# Side-chain swaps in an antibody against a bacterial VOC domain-containing protein

A lone tryptophan sat on a β-strand of the target, a bacterial VOC domain-containing protein. Its site also included a glycine-rich stretch and a helix bearing charged side chains.

Target sequence: MIDHLHLVVQDLKASRRFYGAVLDVLGVPLGGEGEGFFWADELFVSDRHTVAQGELTGRHHLAFQAHDVAMVHAFHAAALAHGGRDNGAPGVRPYHPSYYAAFVLDPDGNNIEAVFHGPAQRSAEAVQITY

Starting antibody Fv: VH: QVQLVQSGAEVKKPGASVKVSCKASGYTPTLPTINWVRQATGQGLEWMGWINILRGKTGYAQKFQGRVTMTRNTSISTAYMELSSLRSEDTAVYYCARRLYALDDDKSNYWGQGTTVTVSS VL: QSVLTQPPSVSAAPGQKVTISCSGSSSIIGSLYVSWYQQLPGTAPKLLIYDTDERASGIPDRFSGSKSGTSATLGITGLQTGDEADYYCGTGKNMFSPERVFGGGTKLTVL

All structures and outcomes were computational predictions, not measurements. Numbering runs sequentially along each chain, and residues not assigned to the heavy or light chain are the target's. Each mutant was compared with the parent, the best design up to that point.

## 1. Swaps in CDR-H3 and CDR-L3

Heavy-chain Arg98Lys, Arg99Tyr and Leu103Phe were combined with light-chain Arg100Asn. Heavy-chain Arg99 had formed a salt bridge with Asp24, and heavy-chain Leu103 had rested on Gly20 and Ala21 in the same helix. The others had made little or no contact.

The mutant was predicted to impair binding and had no reliable pose. Losing the charge opposite Asp24 was a plausible cause.

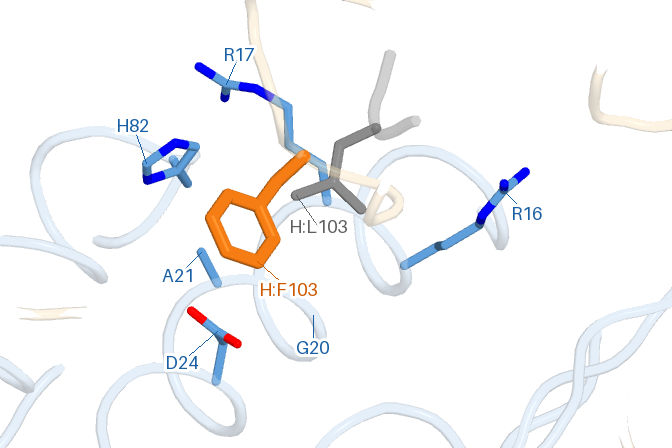
Heavy-chain Leu103Phe near Gly20, Ala21 and Asp24, with the old side chain gray, the new one orange and target residues blue. Throughout, dashed lines are the polar contacts of just the one model drawn; the discussion ignores those that don't recur across predictions.

## 2. Swaps facing the helix

Heavy-chain Pro32Lys replaced a CDR-H1 proline lying against Asp24 and Val25, while heavy-chain Arg99Ala and Leu103Met again altered the partners of Asp24, Gly20 and Ala21.

This set was predicted to be harmful, and its placement was uncertain. Alanine, like tyrosine, could not preserve the salt bridge, which may have contributed.

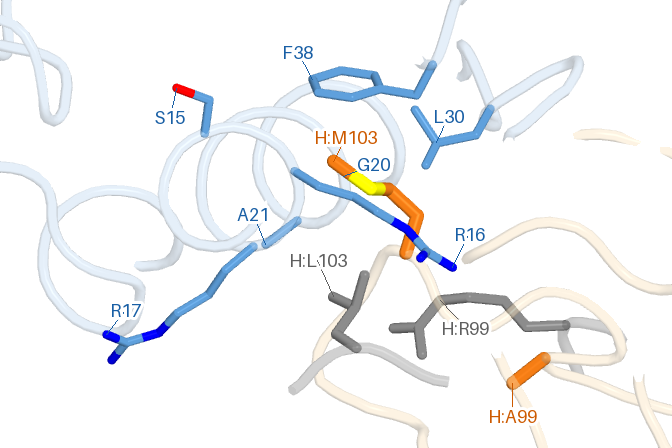
Heavy-chain Leu103Met and Arg99Ala, overlaid on the parent's pose, near Gly20, Ala21 and Leu30.

## 3. Two heavy-chain arginines

Heavy-chain Arg55Ser accompanied heavy-chain Arg98Lys. Only the first arginine, in CDR-H2, had engaged the target steadily, hydrogen-bonding to the Leu26 backbone and touching Gly27, His67 and Met71.

The pair was predicted to impair binding. No dependable structure emerged, so neither swap could be singled out.

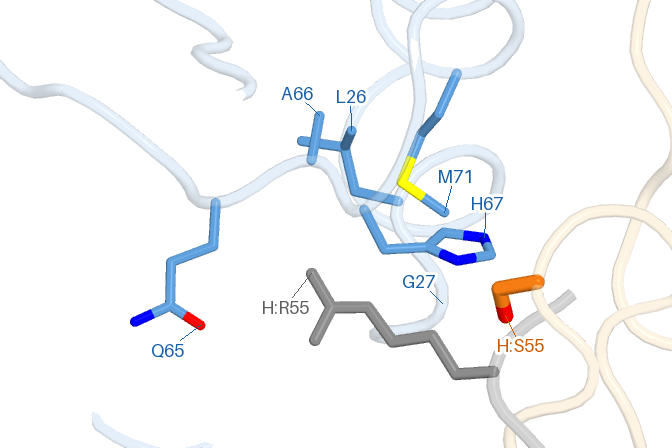
Heavy-chain Arg55Ser beside Leu26, Gly27, His67 and Met71.

## 4. The middle of CDR-H3

Heavy-chain Tyr101Pro and Leu103Thr replaced a ring resting on Leu30 and the leucine covering Gly20 and Ala21.

Together they were predicted to be harmful, leaving the contacts unresolved. Both shed nonpolar surface, and proline may also have distorted the loop.

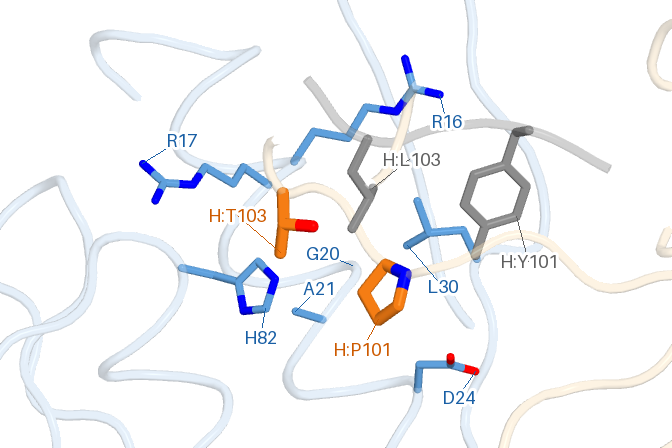
Heavy-chain Tyr101Pro and Leu103Thr, overlaid on the parent's pose, near Gly20, Ala21 and Leu30.

## 5. Swaps in CDR-H1 and CDR-L1

Heavy-chain Thr33Lys joined light-chain Leu32Ser and Tyr33Lys. The threonine had hydrogen-bonded to Asp24 and touched Pro29, and the leucine had met Phe37. The tyrosine had lain along Arg16, Glu33, Gly34 and Glu35, pairing its backbone with that of Glu33.

The combination was predicted to be very harmful and could not be placed reliably. It probably sacrificed packing on both chains at once.

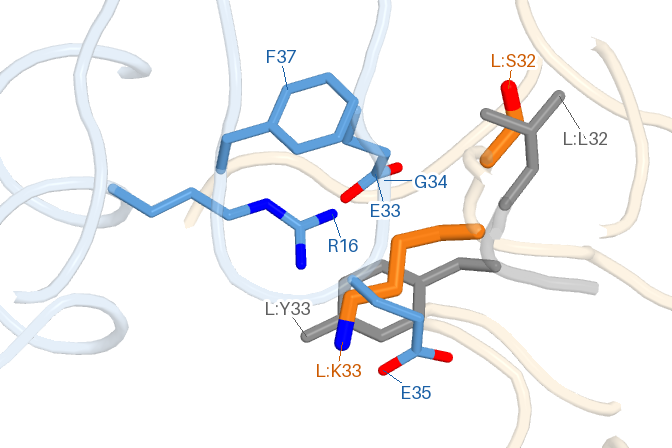
Light-chain Tyr33Lys and Leu32Ser near Arg16, Glu33, Glu35 and Phe37.

## 6. Larger side chains in four loops

This mutant carried heavy-chain Lys57Arg and Ala102Phe with light-chain Leu32Phe and Gly92Trp. The lysine had paired with Asp41, the alanine had grazed Arg16, and the leucine had touched Phe37. The CDR-L3 glycine had lacked a steady partner.

Predicted to improve binding, it became the parent. The arginine kept the salt bridge and hydrogen-bonded to the Gly27 backbone. Light-chain Phe32 reached Phe37 and Trp39, while light-chain Trp92 covered Gly31, Gly32 and Glu33 and hydrogen-bonded to the Gly31 backbone. Heavy-chain Phe102 made no lasting contact. Glycines leave backbone accessible to a flat ring, so aromatic packing probably helped, although no swap was tested alone.

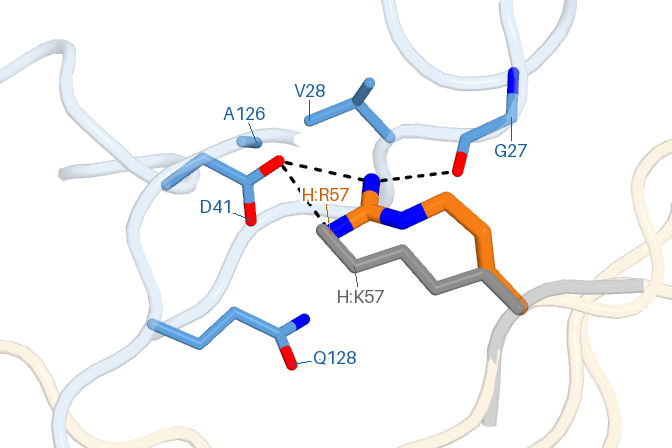
Heavy-chain Lys57Arg near Gly27, Val28 and Asp41.

## 7. Positions opposite Asp24 and Glu35

Heavy-chain Pro32Asn and light-chain Ser31Met replaced a proline touching Asp24 and a serine whose backbone bonded to that of Glu35.

The swaps were predicted to be harmless but offered no gain, so the parent stayed. Asparagine hydrogen-bonded to Asp24 and methionine met Phe37. Lost contacts with Glu35 and Trp39 may have offset these additions.

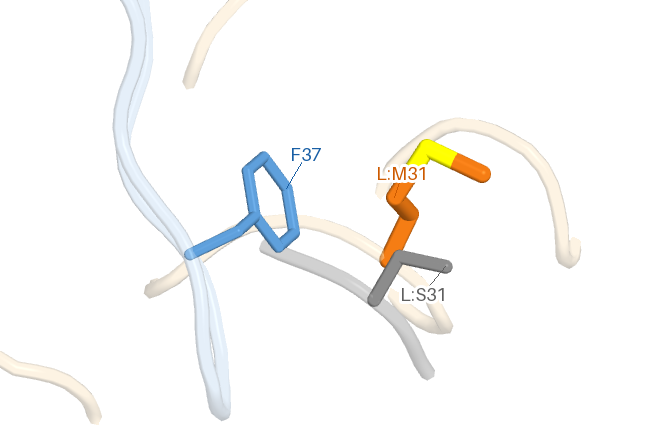
Light-chain Ser31Met beside Phe37.

## 8. Swaps in CDR-H2 and CDR-H3

Heavy-chain Arg55His, Arg57Leu and Leu103Glu came together. The first arginine had contacted Leu26, Gly27, His67 and Met71 and formed a salt bridge with Glu125. The second had held Gly27 and Asp41, while the leucine had only brushed Arg16.

Binding was predicted to be severely impaired, with no trustworthy pose. Removing positive charges opposite acidic residues, while adding a negative one, may have upset the charge match.

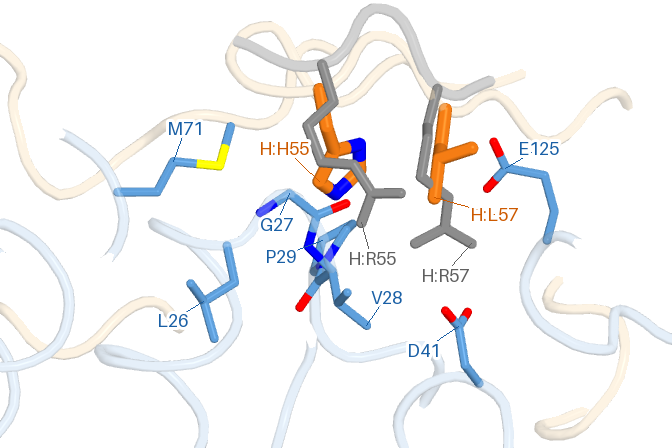
Heavy-chain Arg55His and Arg57Leu, overlaid on the parent's pose, near Gly27, Asp41 and Glu125.

## 9. Rings in CDR-H2

Heavy-chain Arg55His and Arg57Tyr replaced the same partners of Glu125 and Asp41.

This mutant was predicted to be harmful. Histidine still lay against Leu26, His67 and Met71, and tyrosine hydrogen-bonded to His67. These contacts apparently did not compensate for the missing salt bridges and backbone hydrogen bonds.

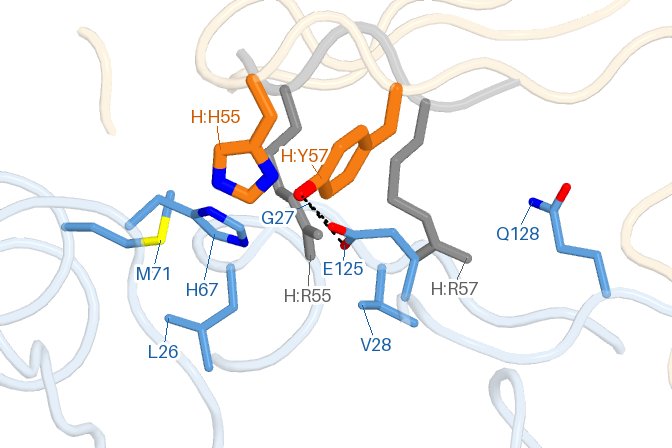
Heavy-chain Arg55His and Arg57Tyr near Leu26, His67, Met71 and Glu125.

## 10. Swaps across three loops

Heavy-chain Thr33Ile and Arg55Asn were combined with light-chain Phe96Glu. The threonine had engaged Asp24 and Pro29, the arginine had reached Leu26, Gly27, His67, Met71 and Glu125, and the phenylalanine had touched Trp39 and Phe44.

The set was predicted to be helpful and was carried forward. Isoleucine settled against Gly27 and Pro29, whereas neither asparagine nor glutamate found a steady partner. A nonpolar side chain may have suited this target loop, but the contacts, mostly losses, did not fully explain the gain.

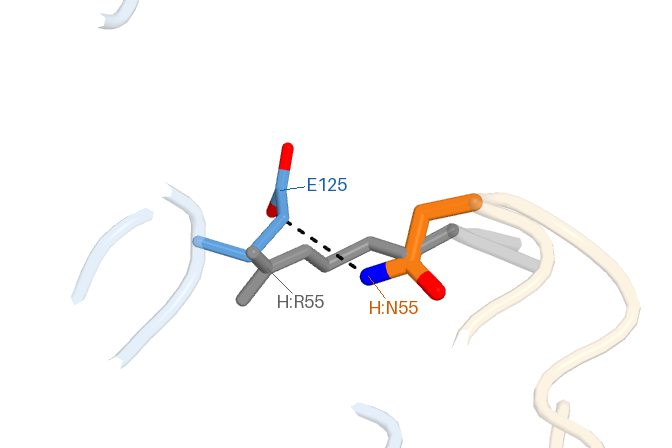
Heavy-chain Arg55Asn near Glu125, with the previous binder overlaid on the new pose.

## 11. Charge changes in CDR-H3 and CDR-L1

Heavy-chain Asp106Gly removed an acid with no steady contact, and light-chain Ser31Arg replaced a serine that had only skimmed Gly34, Glu35 and Phe37.

The pair was predicted to improve binding and entered the parent. The arginine lay on Phe37 and made a backbone-to-backbone hydrogen bond with Glu35, while the glycine remained unengaged. Light-chain Lys67 gained a salt bridge to Glu35, and light-chain Trp92 a hydrogen bond to Glu33. A more positive binder may have suited these glutamates.

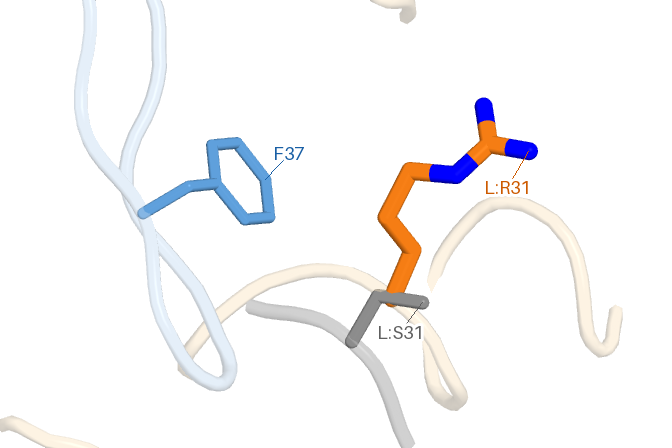
Light-chain Ser31Arg beside Phe37.

## 12. A reversion with three other swaps

Heavy-chain Thr30Ser, Ile33Thr and Gly106Pro accompanied light-chain Pro98Ser. The old threonine had grazed Val25, the isoleucine had covered Gly27 and Pro29, and the glycine had lacked a partner. The light-chain proline had touched Gly31 and Trp39.

These swaps were predicted to be harmful and were dropped. The restored threonine regained its Asp24 hydrogen bond but lacked the isoleucine's packing. Light-chain Ser98 kept only Gly31, and the other new residues made no steady contact. Nonpolar packing thus seemed worth more here than the hydrogen bond.

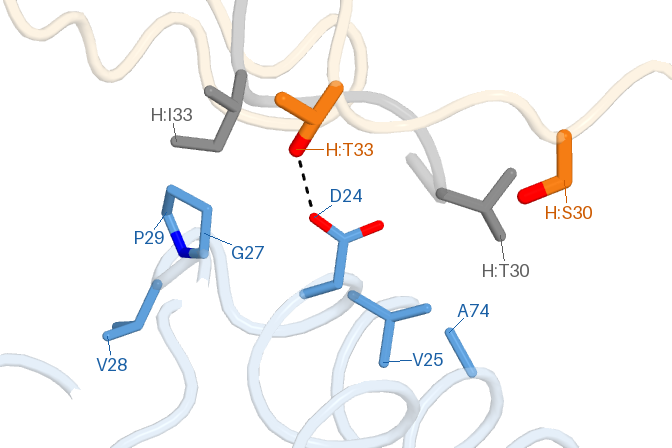
Heavy-chain Ile33Thr and Thr30Ser near Asp24, Val25, Gly27 and Pro29.

## 13. Positions opposite Glu125 and Glu33

Heavy-chain Asn55Gln lengthened an amide that by now hydrogen-bonded to Glu125. Light-chain Tyr33Arg replaced a tyrosine lying on Glu33 and Gly34, backbone-paired with the former.

The mutant was predicted to be neutral and was not retained. Both the Glu125 bond and the backbone pairing survived. Arginine added a salt bridge to Glu35 but approached Lys13 and Arg16, so attraction and repulsion may have cancelled.

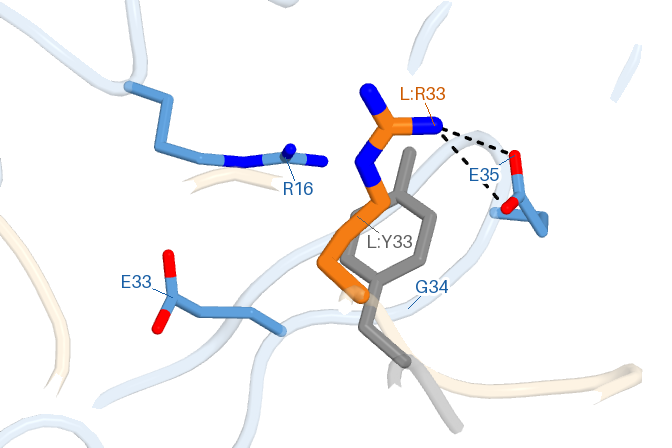
Light-chain Tyr33Arg near Arg16, Glu33, Gly34 and Glu35.

## 14. Smaller side chains in CDR-H2

Heavy-chain Asn52Ser and Leu54Val shortened an asparagine hydrogen-bonded to the Gly27 backbone and a leucine in marginal contact with His67 and Met71.

The swaps were predicted to be helpful and were kept. Serine preserved the bond and pressed against Gly27, while valine touched the target only lightly. Heavy-chain Asn55 gained hydrogen bonds to the Leu26 and Gly27 backbone, suggesting that smaller neighbours let the loop sit closer.

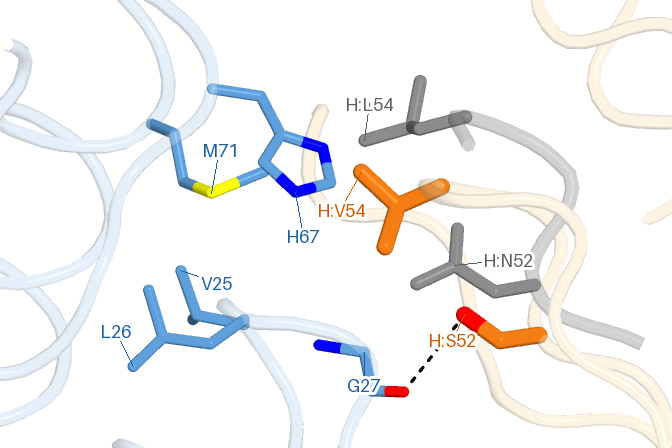
Heavy-chain Leu54Val and Asn52Ser near Val25, Leu26, Gly27 and Met71.

## What the predictions favored

Mutant 14 was the best design, predicted to bind far better than the start. It carried heavy-chain Thr33Ile, Asn52Ser, Leu54Val, Arg55Asn, Lys57Arg, Ala102Phe and Asp106Gly, with light-chain Ser31Arg, Leu32Phe, Gly92Trp and Phe96Glu.

Final sequence: VH: QVQLVQSGAEVKKPGASVKVSCKASGYTPTLPIINWVRQATGQGLEWMGWISIVNGRTGYAQKFQGRVTMTRNTSISTAYMELSSLRSEDTAVYYCARRLYFLDDGKSNYWGQGTTVTVSS VL: QSVLTQPPSVSAAPGQKVTISCSGSSSIIGRFYVSWYQQLPGTAPKLLIYDTDERASGIPDRFSGSKSGTSATLGITGLQTGDEADYYCGTWKNMESPERVFGGGTKLTVL

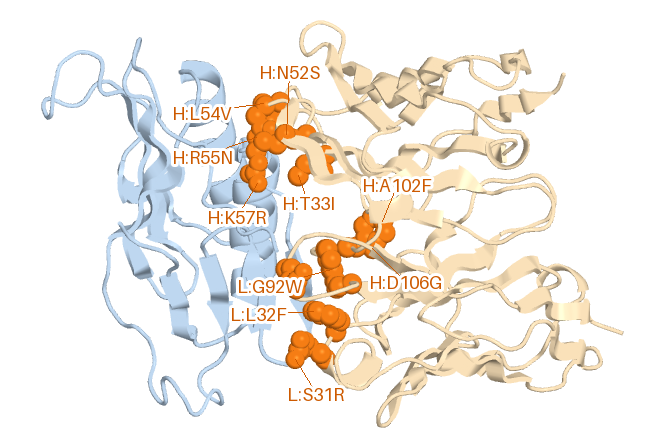
The final complex, with the target pale blue, the binder pale orange and side chains differing from the start as orange spheres.

Because swaps always came in groups, preferences at single positions remained inferences. On the heavy chain, the predictions favored arginines at 99 and 57, opposite Asp24 and Asp41. They favored nonpolar or aromatic side chains at 33, 50 and 101 against the loop from Gly27 to Leu30, and compact hydrogen-bonding ones at 52 and 55 for the Leu26 and Gly27 backbone.

On the light chain, they favored tryptophan at 92 over Gly31 and Gly32, with arginine at 31 and phenylalanine at 32 against Phe37. Light-chain Met95 covered Trp39, and light-chain Asp51 and Glu54 faced the basic patch of Lys13 and Arg16, though none of these was varied. Light-chain position 33 kept its backbone pairing as either tyrosine or arginine.

The predictions disfavored combinations that removed the positive charge from heavy-chain 57 or 99, or that gave up packing against Pro29, Leu30 or Phe37.